The chemical problem at this site was a crowded mix of charge and grease. The target, a bacterial S23 ribosomal protein, presented a mostly helical surface where acidic and basic side chains sat among leucines, a methionine and a histidine. A binder had to cover the nonpolar parts without stranding the charges.

Target sequence: MEKIRNFRDLEIWKLGKSIVVDVYRATKGFPKEEIYGLVSQMRRAAVSIPSNIAEGFNRKHNAEYRQFLYVALGSCAELETHVEIAHDLAFVMVAQRDELLERLDHESKMLRNLIKRL

Starting nanobody (VHH): DVQLVESGGGLVQPGGSLRLSCAASGRTLSNYATGWFRQAPGKEREFVVAIYFGIPSKDAVSLEGRFTISRDNAKNTVYLQINSLRPEDTAVYYCASVELSELLVGDDESEYAYWGQGTLVTVSS

Co-folded model of the target and the binder:
């Protein structure tokens, strides 16, 4: 893509960053005993998404770029699992779960499409 | 396939306001990025603003907050509110969309698959 000058132009990075914000907001009300449990795990998985996109973009070779995108994709699946568990434990409401899962589904699809184009 | 029809253009005075509409059919816009582009006479088409997941992008043209995008999912329609109109805003305004999963750079017109015919906005006294 000739117009892409840095990872901040990528919509997958922008969506990934918005997912991080949503996760921090959603986990803010979790029980205190989860601070080093599910809260920590969810926030790490969320931050990993845009972080790996940015790191892969800065790699010289497409094979490396693809590898980082696969890591981001794996973090999407991990976070989806955390969101489902958080809902099962009544830490997030069905509306929050559905919104987060929808955004993660789109992020995953965008990542797969970029991987295919490399 | 998505079919897009713009409306709401016309002649307005400087300082006035307009709301443009982009009605979509064929598919719901919930899985699509939808944006507005404009082409002034004798100029290249340029990005105005887009919306994905109900969240507006920032203005690529830096239009000083005068352009606001929104989406009504029930009507499958995207709106562009243009305030404090200036003569340089005179242009044909186009609505465009693409499946969100296919979008890499939101202000790049080459990434948008579906386009309306455009609606003319003329700002003159």
């Amino acid at each position: 893509m000739e117009k892409i000058r840095n990872f901040r132009d990528l919509e997958i990075w922008k969506l990934g960053k918005s997912i991080v914000v949503d996760v921090y907001r959603a986990t803010k009300g979790f029980p205190k005993e989860e601070i080093y449990g599910l809260v920590s795990q969810m926030r790490r998985a969320a931050v990993s998404i845009p972080s790996n996109i940015a790191e892969g973009f800065n790699r010289k070779h497409n094979a490396e770029y693809r590898q980082f995108l696969y890591v981001a994709l794996g973090s999407c699946a991990e976070l989806e699992t955390h969101v489902e568990i958080a809902h099962d434990l009544a830490f997030v409401m069905v509306a929050q779960r559905d919104e987060l899962l929808e955004r993660l589904d789109h992020e995953s699809k965008m990542l797969r499409n970029l991987i295919k184009r490399l | 396939d998505v079919q897009l029809v713009e409306s709401g253009g016309g002649l307005v005075q400087p300082g006035g306001s307009l709301r443009l509409s982009c009605a979509a059919s064929g598919r719901t816009l919930s899985n699509y990025a939808t944006g507005w582009f404009r082409q002034a006479p004798g100029k290249e088409r340029e990005f105005v603003v887009a919306i994905y997941f109900g969240i507006p992008s920032k203005d690529a043209v830096s239009l000083e907050g005068r352009f606001t995008i929104s989406r009504d999912n029930a009507k499958n329609t995207v709106y562009l509110q243009i305030n404090s109109l200036r003569p340089e805003d005179t242009a044909v305004y186009y609505c465009a969309s693409v499946e969100l999963s296919e979008l890499l750079v939101g202000d790049d017109e080459s990434e948008y698959a579906y386009w309306g015919q455009g609606t003319l906005v003329t700002v003159s006294s």

Numbering runs sequentially along each chain, with no antibody scheme. All structures and outcomes here came from computational prediction, not experiment. Every mutation was made in the binder and compared with the parent sequence, meaning the best design up to that point.

## Variant 1: S101F

S101 in CDR3 lay against the target's K109 and hydrogen-bonded to its N113 through both backbone and side chain. What S101F produced was essentially unaltered predicted binding, so serine stayed. The ring reached the target's H106 and K109, and the backbone bond survived. Extra packing probably offset the lost hydroxyl bond.

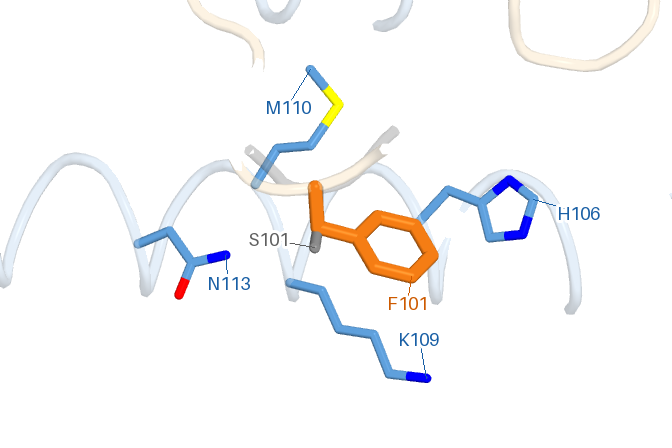
S101F beside target H106, K109, M110 and N113, with the old side chain gray, the new one orange and target residues blue. Only one of the repeated predictions is pictured each time, with dashes for its possible hydrogen bonds; the discussion ignores those that don't recur across predictions.

## Variant 2: G106R

G106 in CDR3 offered only a backbone hydrogen bond to the target's E11. Carrying G106R, the binder was predicted to attach more firmly, and this became the parent sequence. Arginine lay along E11 and formed a salt bridge with it, apparently outweighing repulsion from the target's nearby K14. Binder D107 and E111 also gained salt bridges to target R5 and R117, respectively, while binder Y52 lost its hydrogen bond to E11.

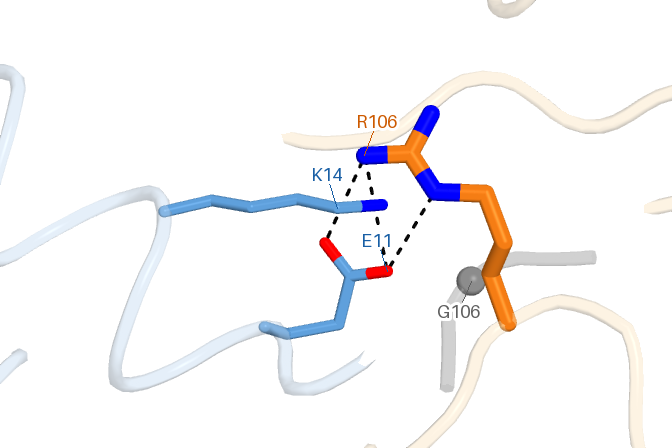
G106R with target E11 and K14.

## Variant 3: L100Y

L100 in CDR3 rested on the target's H106. Predicted affinity for L100Y was about the same, and the mutation was set aside. Tyrosine kept that packing and added a hydrogen bond to H106. Binder L104 and V105 picked up contacts near the target's N-terminus, but binder D107 lost its salt bridge, so gains and losses may have cancelled.

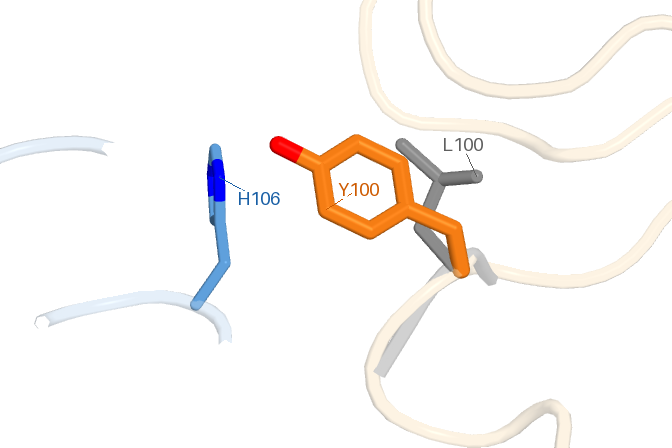
L100Y next to target H106.

## Variant 4: V105F

V105 in CDR3 only grazed the target's R5, D9, L10 and E11. With V105F, the modelled binding was stronger, and the mutation was kept. Phenylalanine settled against R5, D9 and L10. The ring likely spanned a gap that valine was too short to fill, covering the leucine and the carbon portions of its charged neighbours.

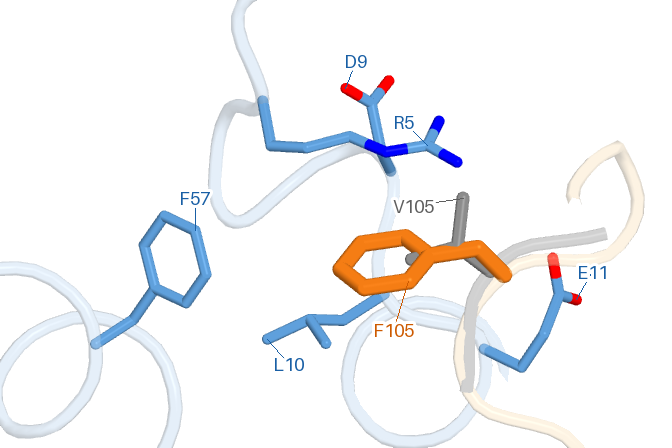
V105F among target R5, D9, L10, E11 and F57.

## Variant 5: L104W

L104 in CDR3 made a backbone-to-backbone hydrogen bond with the target's E11 and nestled against its L114 and R117. L104W produced weaker predicted binding and was dropped. Tryptophan retained those contacts and reached the target's N113, but R117 lost a backbone hydrogen bond from binder E102 and its salt bridge with binder E111. The bulky indole may have disturbed the arrangement around that arginine.

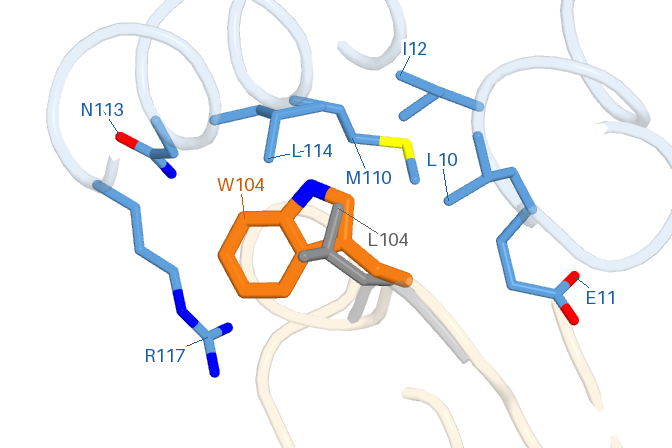
L104W with target L10, E11, I12, M110, N113, L114 and R117.

## Variant 6: E111D

E111 in CDR3 formed a salt bridge with the target's R117. Carrying E111D, the binder was expected to hold on about as firmly, so glutamate stayed. Aspartate made the same bridge, suggesting that the exact reach of the acid mattered little. Binder R106 lost its backbone bond to target E11 without an evident penalty.

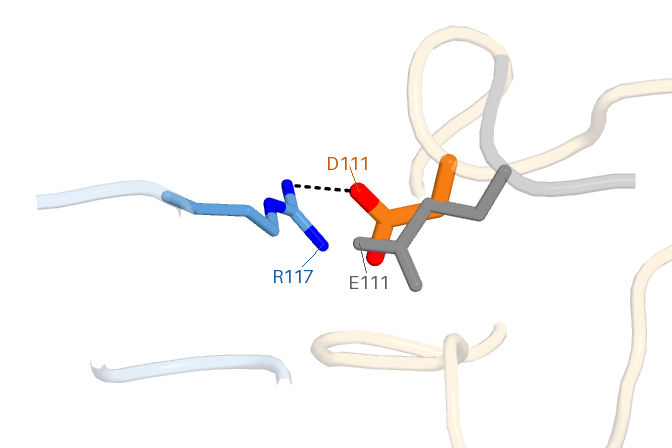
E111D beside target R117.

## Variant 7: F105H

F105 covered the target's R5, D9 and L10. Computed affinity fell with F105H, and phenylalanine was retained. Histidine still met R5 and D9 but no longer packed against L10, and target R117 switched its salt bridge from binder E111 to binder E102. A smaller, more polar ring was probably a poorer partner for the leucine.

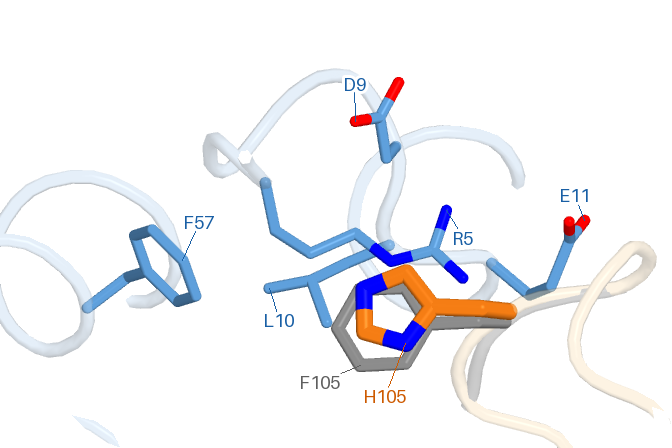
F105H with target R5, D9, L10, E11 and F57.

## Variant 8: D59G

D59 in CDR2 had no consistent contact with the target. With D59G, the binder was predicted to bind about as strongly, and the parent sequence stood. Glycine made no steady contact either, as befits a position outside the interface. Elsewhere, binder N31 and L100 gained packing on target H106 and M110, respectively, and binder E111 lost its salt bridge.

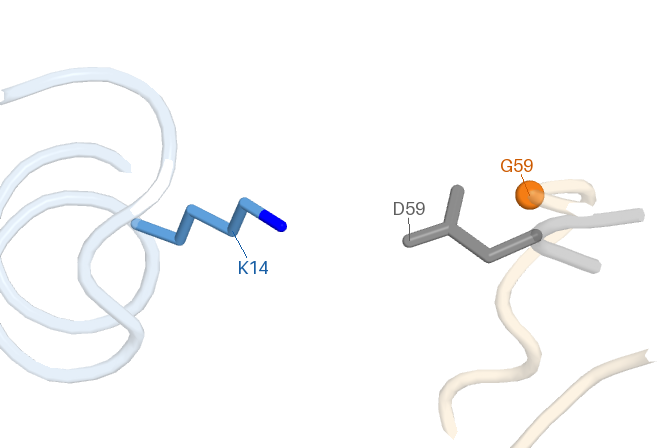
D59G with target K14.

## Variant 9: L104P

The parent's L104 paired its backbone with the target's E11 and its side chain with target L114 and R117. L104P gave weaker modelled binding and was discarded. The backbone bond and R117 contact persisted, but packing on L114 disappeared, and binder L103 came away from E11. Binder Y52 did gain contact with target M110. Proline probably reached too little of the nonpolar patch and may have constrained the loop awkwardly.

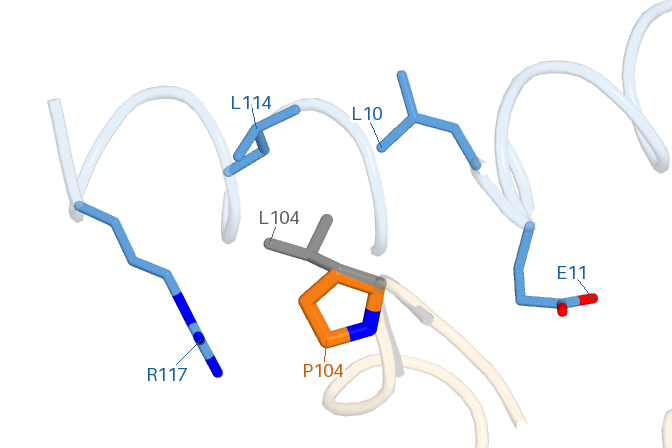
L104P with target L10, E11, L114 and R117.

## Variant 10: L103F

L103 in CDR3 lay against the target's E11. Carrying L103F, the binder was predicted to attach far less firmly, so leucine stayed. Phenylalanine also packed on E11, and the contacts did not explain the large drop. A poor fit for the rigid ring is only a guess.

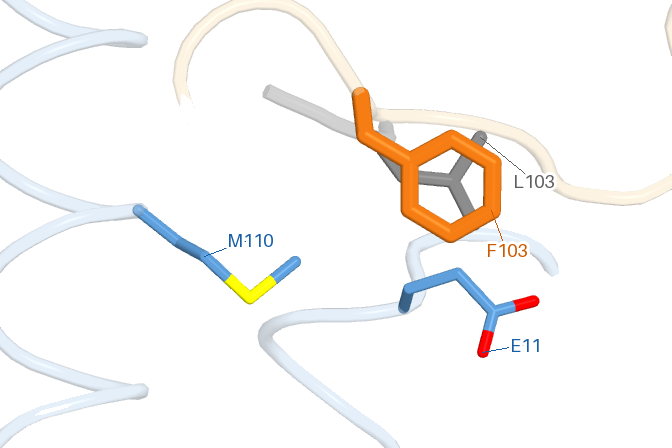
L103F near target E11 and M110.

## Variant 11: L100K

In the current parent sequence, L100 only brushed the target's H106 and M110. Predicted affinity for L100K was essentially unchanged, and it was not adopted. Lysine packed on H106, presumably using its long hydrocarbon stem much as leucine would, while the charge found no salt-bridge partner.

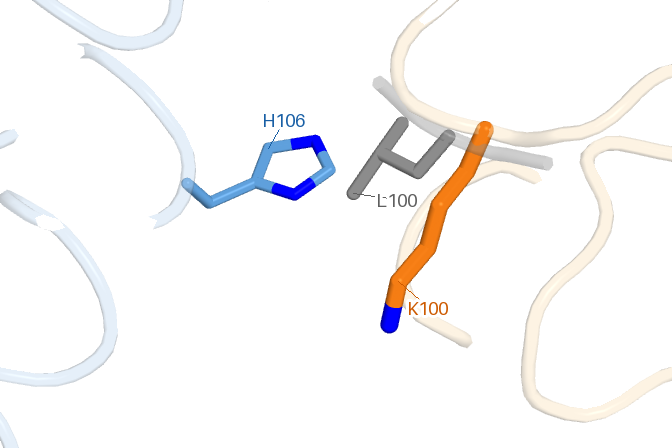
L100K beside target H106.

## Variant 12: F105E and R106E

F105 sat on the target's R5, D9 and L10, while binder R106 held target E11 through a backbone bond, packing and a salt bridge. With F105E and R106E together, predicted binding was far weaker, and both were rejected. The complex could not be modelled reliably, so no new contacts could be read. Losing the ring and placing acids near target D9 and E11 were both plausible causes, and this pair could not separate them.

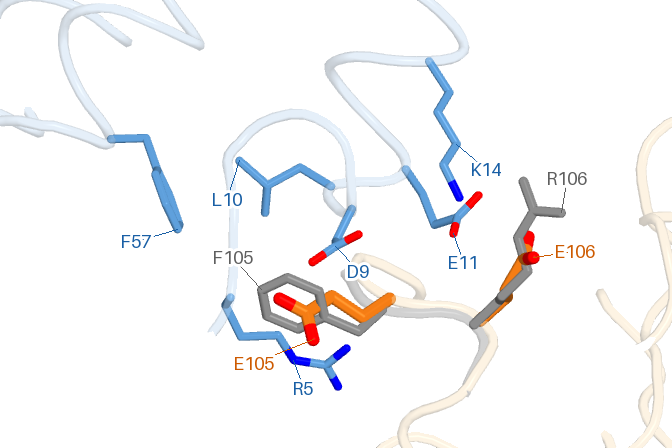
F105E and R106E laid onto the parent's pose, with target R5, D9, L10, E11, K14 and F57.

## Variant 13: R106W

R106 paired with the target's E11, close to the like charge of target K14. R106W produced much weaker computed binding, so arginine stayed. Again, no trustworthy binding pose emerged. Tryptophan could not supply the salt bridge, and its broad ring may have been hard to accommodate between charged residues.

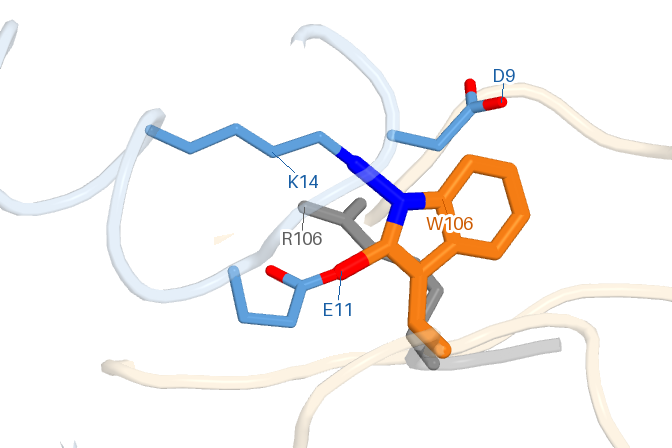
R106W with target D9, E11 and K14.

## Variant 14: L100Y and L104I

L100 made only glancing contact with the target's H106 and M110, while binder L104 touched target L114 and R117 and bonded to the backbone of E11. Carrying L100Y and L104I, the binder was predicted to attach more firmly, and both entered the parent sequence. Tyrosine packed on H106 and M110, isoleucine preserved leucine's contacts, and binder E111 lost its salt bridge.

Better coverage of M110 was a plausible reason, but neither mutation could take the credit. L100Y alone had been neutral in an earlier background, and L104I was never tried alone.

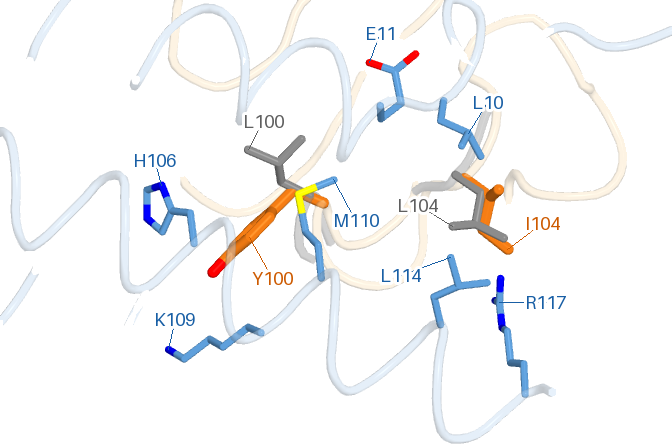
L100Y and L104I with target L10, E11, H106, K109, M110, L114 and R117.

## Variant 15: F53Y and F105L

F53 in CDR2 rested on the target's L15 and H106, and binder F105 on target R5, D9 and L10. Predicted affinity declined with F53Y plus F105L, so neither was kept. Y53 stayed on H106 and hydrogen-bonded to the target's E102 but left L15, while L105 lost L10. Binder Y52 and Y100 also lost their contacts with target E11 and M110, respectively, though binder E111 regained its bridge. Reduced nonpolar packing was the likely cost, but either mutation could have been responsible.

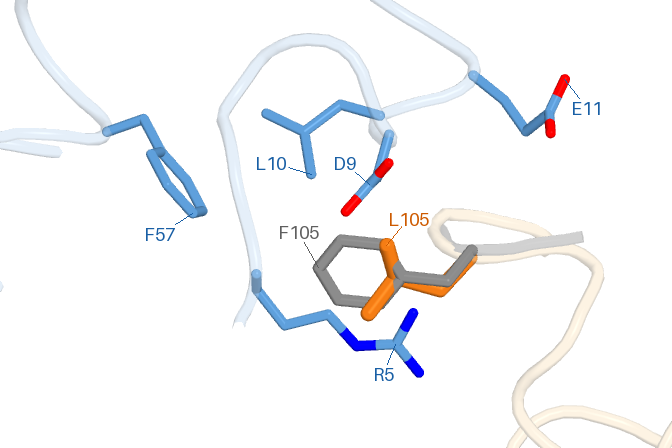
F105L, one of the two mutations, with target R5, D9, L10, E11 and F57.

## Variant 16: Y100S

Y100 lay across the target's H106 and M110. With Y100S, the binder was expected to bind far less strongly, and tyrosine was retained. Serine made no steady contact, binder S101 lost both hydrogen bonds to target N113, and binder Y52 lost its bond to target E11. Y52 instead touched target M110, and binder E102 took up N113. Since leucine and lysine had been tolerated, the position probably needed enough bulk to seat this part of the loop.

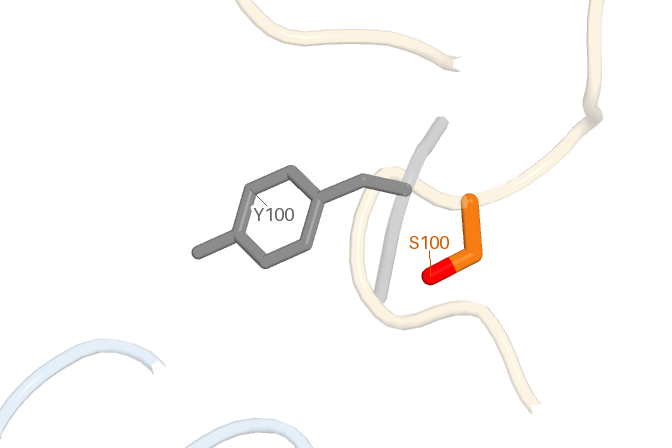
Y100S with the old binder laid onto the new pose, where no target residue was close enough to draw.

## Variant 17: R106G

R106 still engaged the target's E11 through its backbone, stem and charge. Reverting it with R106G produced weaker predicted binding, so arginine remained. Glycine hardly touched E11. This mirrored variant 2 and supported the inference that arginine's grip on the glutamate was worth the proximity of target K14.

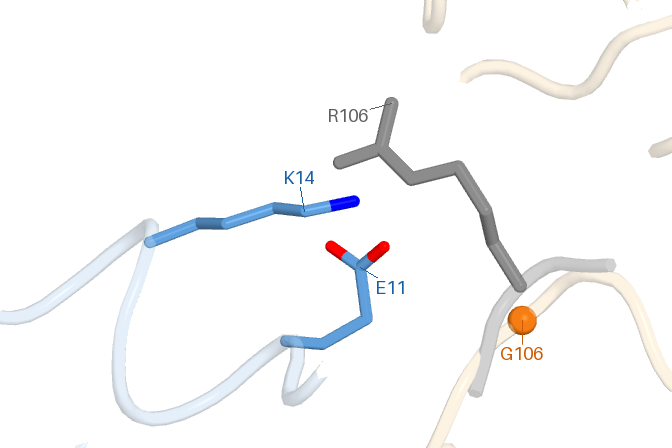
R106G with target E11 and K14.

## Variant 18: Y52L

Y52 in CDR2 packed against the target's E11 and hydrogen-bonded to it. Carrying Y52L, the binder was predicted to attach more firmly, and this became the parent sequence. Leucine only skimmed E11, while binder Y100 gained packing on target K109. The contacts did not fully explain the gain. With CDR3 already surrounding E11, a smaller neighbour may have let that loop settle better.

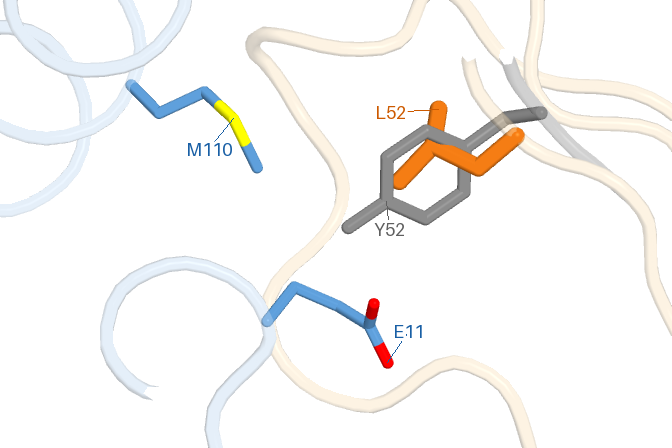
Y52L near target E11 and M110.

## What the predictions favored

The best design was variant 18, carrying Y52L, L100Y, L104I, V105F and G106R. Its modelled interface was confident, and its predicted binding was far better than the starting nanobody's.

Final sequence: DVQLVESGGGLVQPGGSLRLSCAASGRTLSNYATGWFRQAPGKEREFVVAILFGIPSKDAVSLEGRFTISRDNAKNTVYLQINSLRPEDTAVYYCASVEYSELIFRDDESEYAYWGQGTLVTVSS

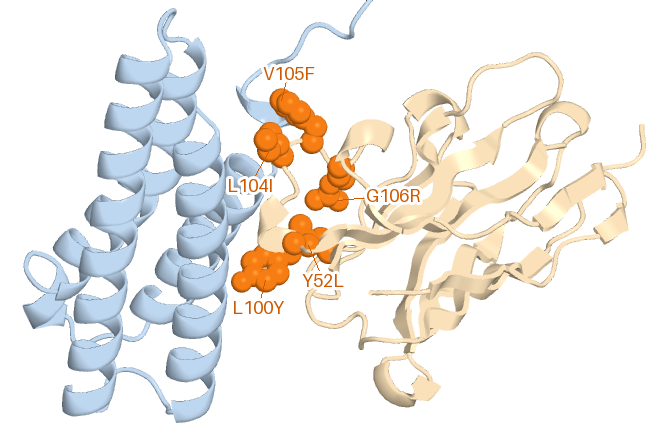
The final complex, with the target pale blue, the binder pale orange and side chains that differ from the start shown as orange spheres.

The predictions favored a CDR3 built around the target's E11, with leucine at binder position 103, a backbone hydrogen bond from 104 and arginine at 106. They also favored nonpolar coverage sized to each patch. That meant leucine or isoleucine at 104 for target L114 and R117, phenylalanine at 105 for target R5, D9 and L10, and a substantial side chain at 100, finally tyrosine, for target H106, K109 and M110. In CDR2, leucine was preferred to tyrosine at 52, while F53 covered target L15, H106 and M110.

Polar contacts completed the final interface: binder S101 with target N113, binder E102 with target R117, and binder D107 with target K3 and R5. The tested changes at binder positions 59, 101 and 111 made little predicted difference.

The models argued against phenylalanine at binder position 103, tryptophan or proline at 104, histidine at 105, glycine or tryptophan at 106, serine at 100, and paired acids at 105 and 106.